The target is a PucR C-terminal helix-turn-helix domain-containing protein from Pseudomonadota.

Target sequence: MAQHLRPANGYCSFNELGVLRLLQGIVDRSLIDDFVSRTLGPLIAPGRKQANALVHTLDALLIENGNGLKAAQRLGLHRNTINQRIQRIEQLSGQPIDDPLFRMNASVAMLIWRMSEAHGKE

Starting binder sequence: SQEEDLIAAKEELIAELKEIAANADPDEEETDLFLELDEARNKAIRKFLRKHNLTFEDISDEALDDFFDPIDAEIEELLKEFVAKVAEAEAAQ

All structures and binding effects described here are computed estimates that only experiments could confirm.

What happens when the starting binder receives F34->T + R46->I? Both sit in binder helix 2, where F34 packs against target Q84 and R88, and R46 grazes target L75, G76 and L77. The mutant ranks far below its parent, the best design so far, and is discarded. No reliable binding pose emerges. Small, polar threonine probably cannot replace the ring's packing surface, although the two replacements are not tested separately.

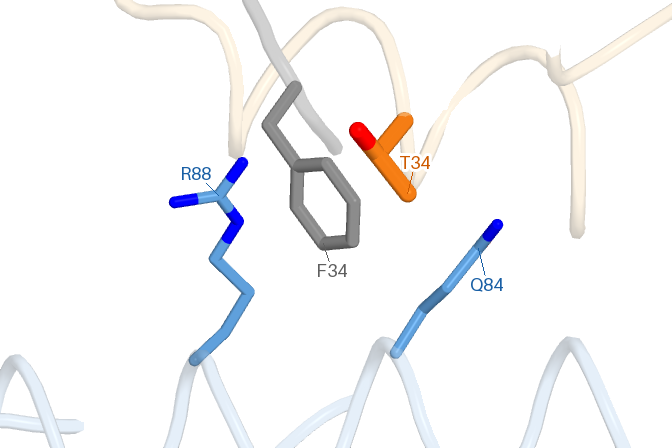
Binder F34->T near target Q84 and R88, with the old side chain in gray, the new one in orange and target residues in blue. Dashes in these pictures mark polar contacts in a single prediction; some don't hold up in repeat predictions, and the text doesn't count them.

How does F34->L + L35->R + D38->T fare? Along binder helix 2, F34 rests on target Q84 and R88, L35 lies against target R48, Q50 and L54, and D38 forms a salt bridge with target R85. The calculation strongly disfavors this mutant, so the parent stays. Its placement on the target is uncertain. Losing a ring, removing a negative charge and adding a positive one near target arginines could each contribute.

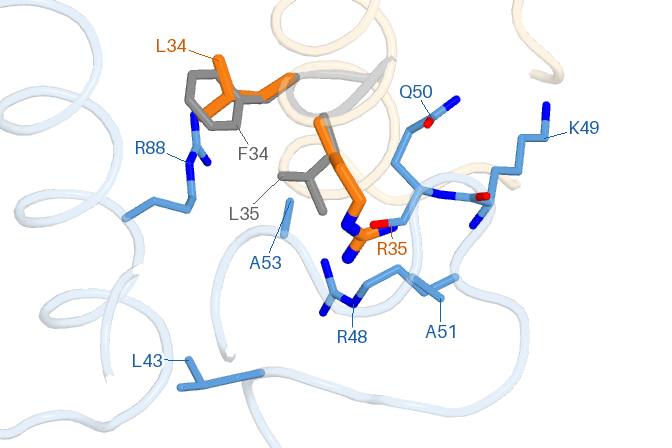
Binder F34->L + L35->R, overlaid on the parent's pose, with target residues including R48, Q50 and R88.

What is the effect of D32->P? This aspartate, early in binder helix 2, packs against target R48 and pairs with its charge. The replacement is predicted to be harmful and is dropped. Proline still touches R48, and binder E28 takes over the salt bridge, but binder T31 loses target R88 and binder E36 loses target K49. Proline's rigid backbone may shift this end of the helix.

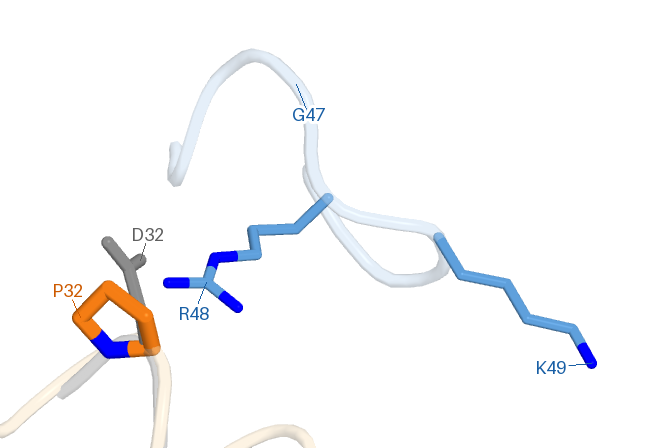
Binder D32->P beside target G47, R48 and K49.

What does D38->Y do in binder helix 2, where the aspartate makes a salt bridge with target R85? The mutant scores far below the parent and is set aside. The model finds no convincing way to dock it. Tyrosine is both neutral and bulky, so lost charge pairing or crowding could be responsible.

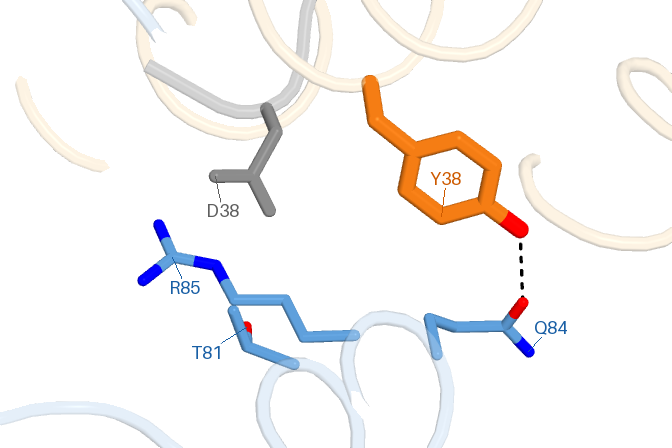
Binder D38->Y with target T81, Q84 and R85.

How does L37->M + I71->V compare with the parent? Neither residue, in binder helices 2 and 3 respectively, keeps steady contact with the target. The pair is predicted to be harmless, ranking about level, and the parent is retained. The new side chains also stay off the target, which probably explains the tolerance. The salt bridge from binder E36 to target K49 disappears at no evident cost.

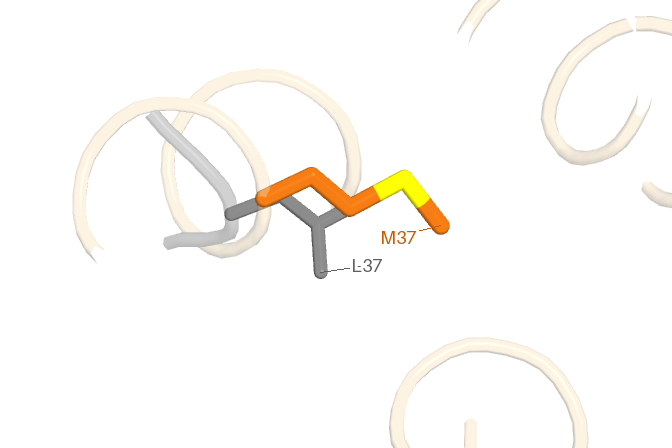
Binder L37->M, with no target residue near enough to be drawn.

What follows from D32->Q + E39->T in binder helix 2? D32 has its packing and salt bridge with target R48, while E39 leans on target Q50. The ranking hardly moves, and the parent stays. Q32 still packs against R48 and T39 against Q50, though the salt bridges from binder positions 32 and 36 are gone. Both therefore look dispensable, suggesting that proline's penalty at 32 involves more than lost charge.

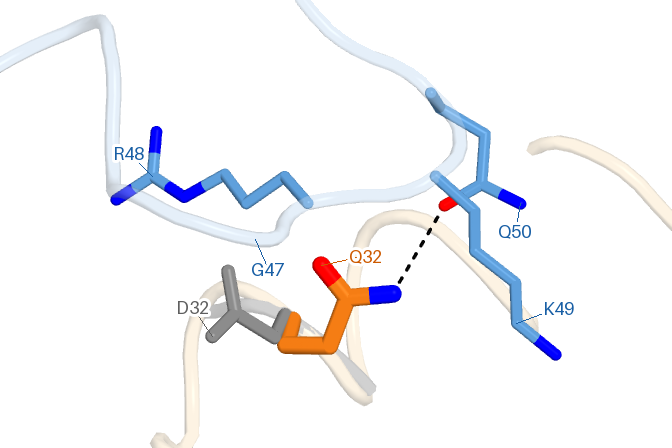
Binder D32->Q beside target R48, K49 and Q50.

What about D38->S, which puts a small polar residue in place of the helix 2 aspartate paired with target R85? This mutant ranks far lower and is not kept. It has no dependable pose. Serine is too small to crowd the site, so the likeliest explanation, shared with tyrosine and threonine, is the missing negative charge opposite R85.

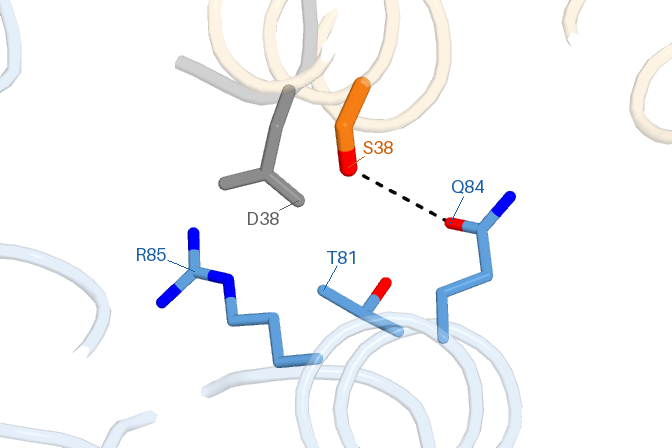
Binder D38->S with target T81, Q84 and R85.

Where does R46->W + F56->N rank? Binder R46 only brushes target residues 75 to 77, whereas F56, in the loop after helix 2, packs against target G76, L77 and H78. The mutant scores below the parent, which stays. W46 lies against target G76 and hydrogen-bonds to its backbone, but N56 makes no lasting contact. Binder R41 moves from target Q84 to N80 and T81, and binder T31 loses target R88. The new contacts probably fail to make up for the F56 ring, though neither replacement is isolated.

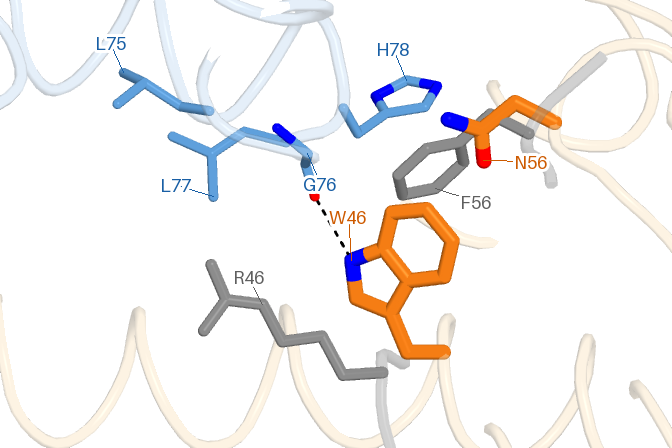
Binder R46->W + F56->N along target L75, G76, L77 and H78.

What does the calculation make of F34->W, at the helix 2 position that packs against target Q84 and R88? It favors the mutant, which becomes the new parent. Tryptophan keeps both partners and also reaches target R85. Elsewhere, binder D72 gains a hydrogen bond to target Q84, while binder T31 loses its packing on R88. The broader ring plausibly suits these arginines, whose long stems and flat charged ends can both lie against an aromatic face.

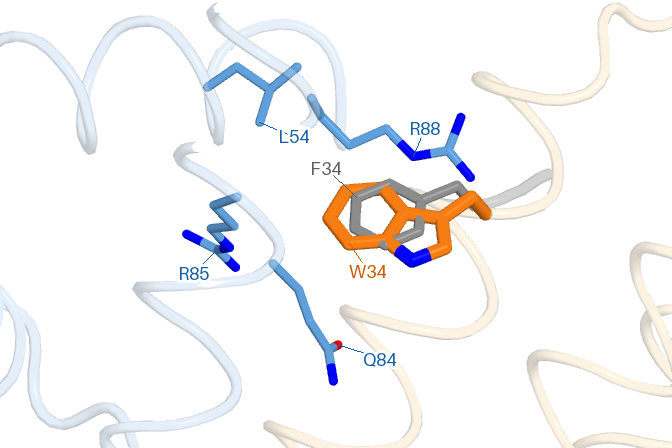
Binder F34->W among target L54, Q84, R85 and R88.

How does this W34 parent respond to E57->T + L64->H? Binder loop residue E57 just reaches target Q73, and L64 in helix 3 lightly touches target H78. The mutant ranks lower and is discarded. T57 has no steady partner, while H64 packs against target H78 and hydrogen-bonds to both H78 and N80. These added contacts do not explain the decline, and either replacement could be responsible.

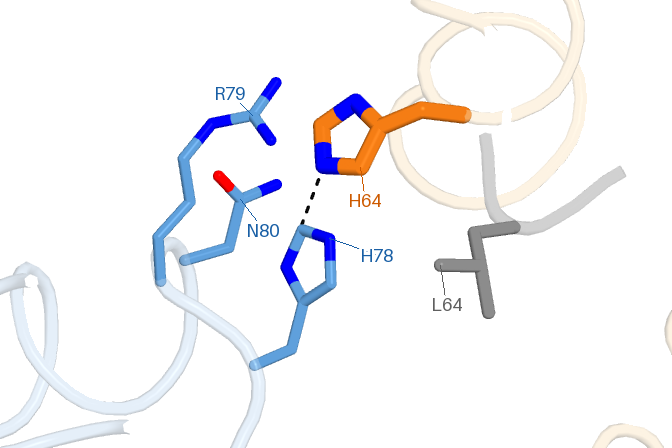
Binder L64->H near target H78, R79 and N80.

What is the result of F68->T, at a site in binder helix 3 that packs against target H78? The replacement is predicted to be very harmful, so F68 stays. Threonine loses H78 and only skims target N80. Binder R41 and N42 gain hydrogen bonds to target T81, but these apparently cannot compensate for the ring's contact with the histidine.

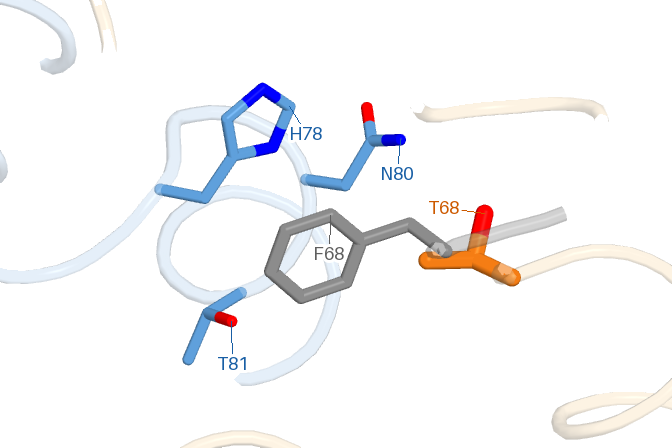
Binder F68->T with target H78, N80 and T81.

And F68->L, which puts an aliphatic side chain in place of the same ring against target H78? The calculation disfavors it, though less severely than threonine, and the parent stays. L68 makes no steady target contact, while binder N42 again gains a hydrogen bond to target T81. Hydrophobicity alone seems insufficient, and reaching H78 probably takes the length and flat face of an aromatic residue.

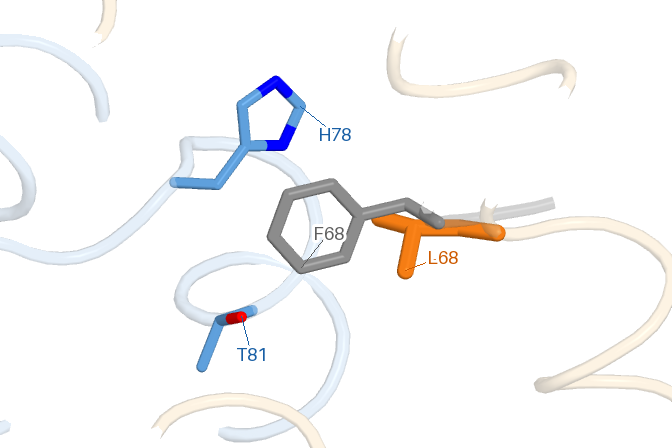
Binder F68->L near target H78 and T81.

How does F68->Y + I75->M perform? Both lie in binder helix 3, with F68 against target H78 and I75 lacking any regular target contact. The mutant scores above the parent and takes its place. Y68 preserves the packing on H78, and M75 stays off the target. This fits a preference for a ring at 68, but the contacts reveal neither the source of the gain nor which replacement provides it.

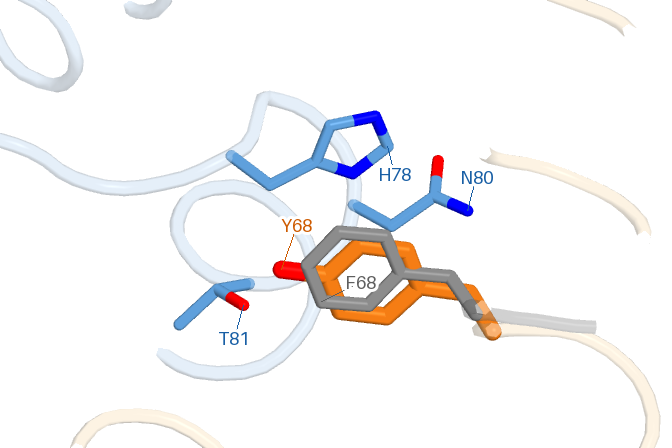
Binder F68->Y with target H78, N80 and T81.

What happens with T31->L + L64->M + D72->N? In this parent, T31 in helix 2 grazes target R48, R88 and L92. In helix 3, L64 packs against target H78 and D72 hydrogen-bonds to target Q84. The combination is predicted to be helpful and is carried forward as the parent. L31 settles against target L43, I44 and A45, M64 keeps H78, and N72 hydrogen-bonds to target N80 while resting on Q84. Nearby, binder E29 gains target P46, W34 trades target Q84 for L54, and L35 trades target R48 for N52. Binder D32 also stops packing on R48. Leucine's fit to a nonpolar patch is a plausible reason for the gain, but the three replacements cannot be credited separately.

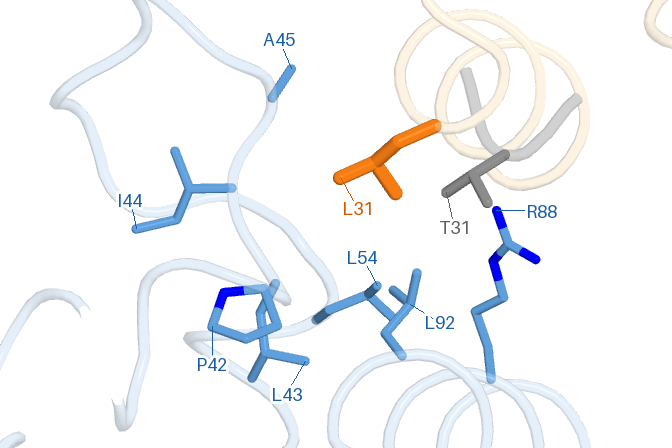
Binder T31->L among target residues including L43, I44, A45 and L92.

What does D38->Y do in this updated parent, where the aspartate still pairs with target R85? The mutant ranks far lower and is dropped. Once again no trustworthy pose is found, suggesting that the contacts gained elsewhere cannot substitute for this salt bridge.

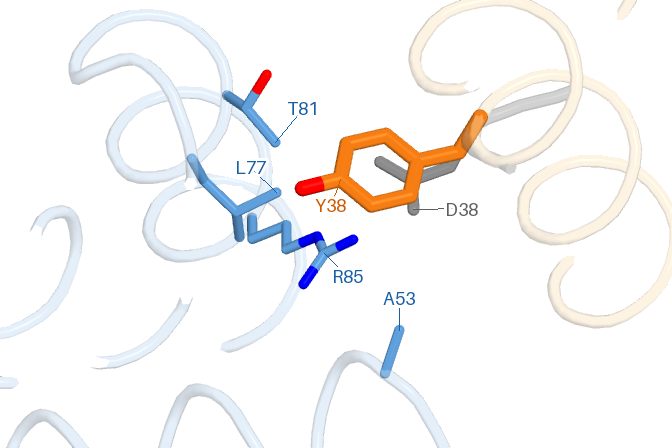
Binder D38->Y, overlaid on the parent's pose, with target A53, L77, T81 and R85.

How is I7->K + W34->F ranked? I7 in binder helix 1 has no steady target contact, while W34 now packs against target L54, R85 and R88. The mutant falls below the parent, which is retained. K7 stays off the target, and F34 keeps only R88, although binder R41 gains a hydrogen bond to target Q84. The smaller ring is the likely cause, consistent with the earlier gain from F34->W alone.

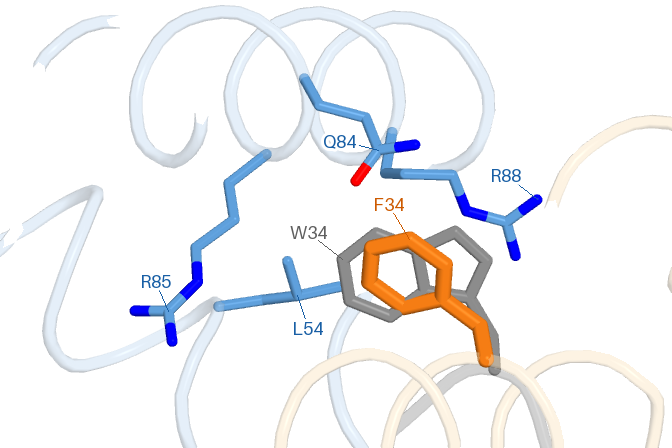
Binder W34->F among target L54, Q84, R85 and R88.

What about D27->E + W34->F? Binder D27 lies in the loop before helix 2 with no regular target partner, and W34 again spans target L54, R85 and R88. The calculation disfavors the pair, leaving the parent in place. E27 gains no contact, and F34 touches target Q84 and R88 but misses L54 and R85. Binder R41 gains a hydrogen bond to Q84, while binder N72 stops packing there and binder D61 loses its salt bridge to target R79. A similar result with a different accompanying replacement strengthens the case for tryptophan.

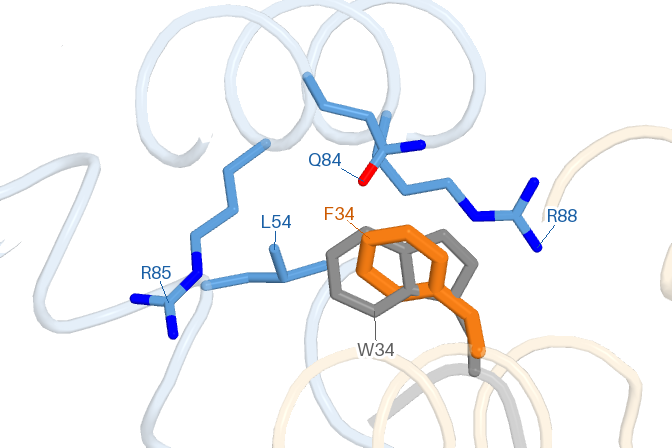
Binder W34->F with target L54, Q84, R85 and R88.

What comes of E36->A + R46->F in binder helix 2? Here E36 has no steady target contact, and R46 lightly touches target L77. The mutant scores about the same as the parent and is not adopted. A36 remains off the target, F46 packs against L77, and binder L35 gains target L54. The extra packing brings no clear predicted benefit, perhaps because position 46 lies at the edge of the interface.

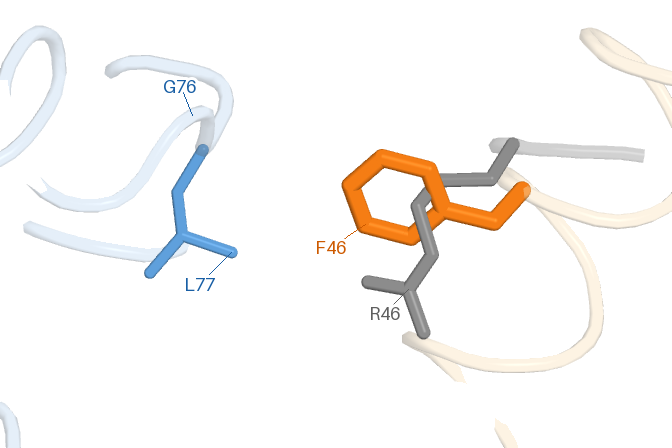
Binder R46->F beside target G76 and L77.

The best design overall carries T31->L + F34->W + L64->M + F68->Y + D72->N + I75->M. It ranks far above the starting binder, and its interface is predicted with confidence.

Final binder sequence: SQEEDLIAAKEELIAELKEIAANADPDEEELDLWLELDEARNKAIRKFLRKHNLTFEDISDEAMDDFYDPINAEMEELLKEFVAKVAEAEAAQ

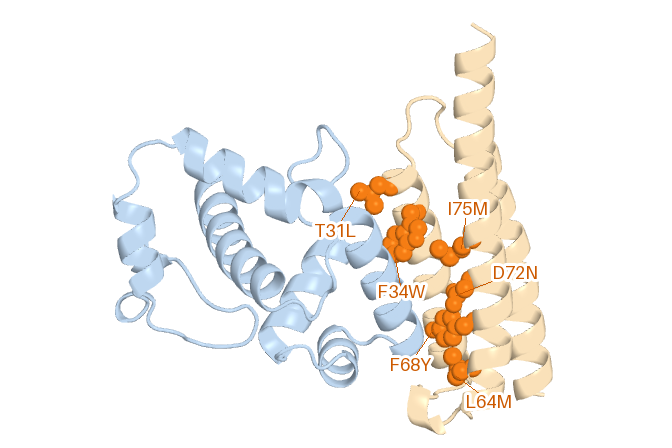
The final complex, with the target in pale blue, the binder in pale orange and side chains that differ from the start as orange spheres.

Against this target, the predictions favor a binder with aspartate at 38, facing target R85, and large aromatic residues at 34 and 68. Tryptophan is preferred to phenylalanine at 34, where it covers target L54, R85 and R88. Tyrosine or phenylalanine suits 68, against target H78. Binder F56, on target L77 and H78, also looks worth keeping, though it was only changed alongside another residue.

The calculations further favor, as a group, leucine at 31 on the nonpolar target patch from L43 to A45, methionine at 64 beside target H78, and asparagine at 72 bonding to target N80. Binder E30, D32 and D61 pair with target R88, R48 and R79 respectively in the final model, but the charge at 32 appears optional and the other two were never varied. Binder positions 36, 37, 39, 46 and 71 seem to allow some substitution.

The predictions argue against neutral residues at 38, smaller side chains at 34, nonaromatic ones at 68 and proline at 32. They also caution against judging a mutant by its new hydrogen bonds, since several gain them and still rank lower.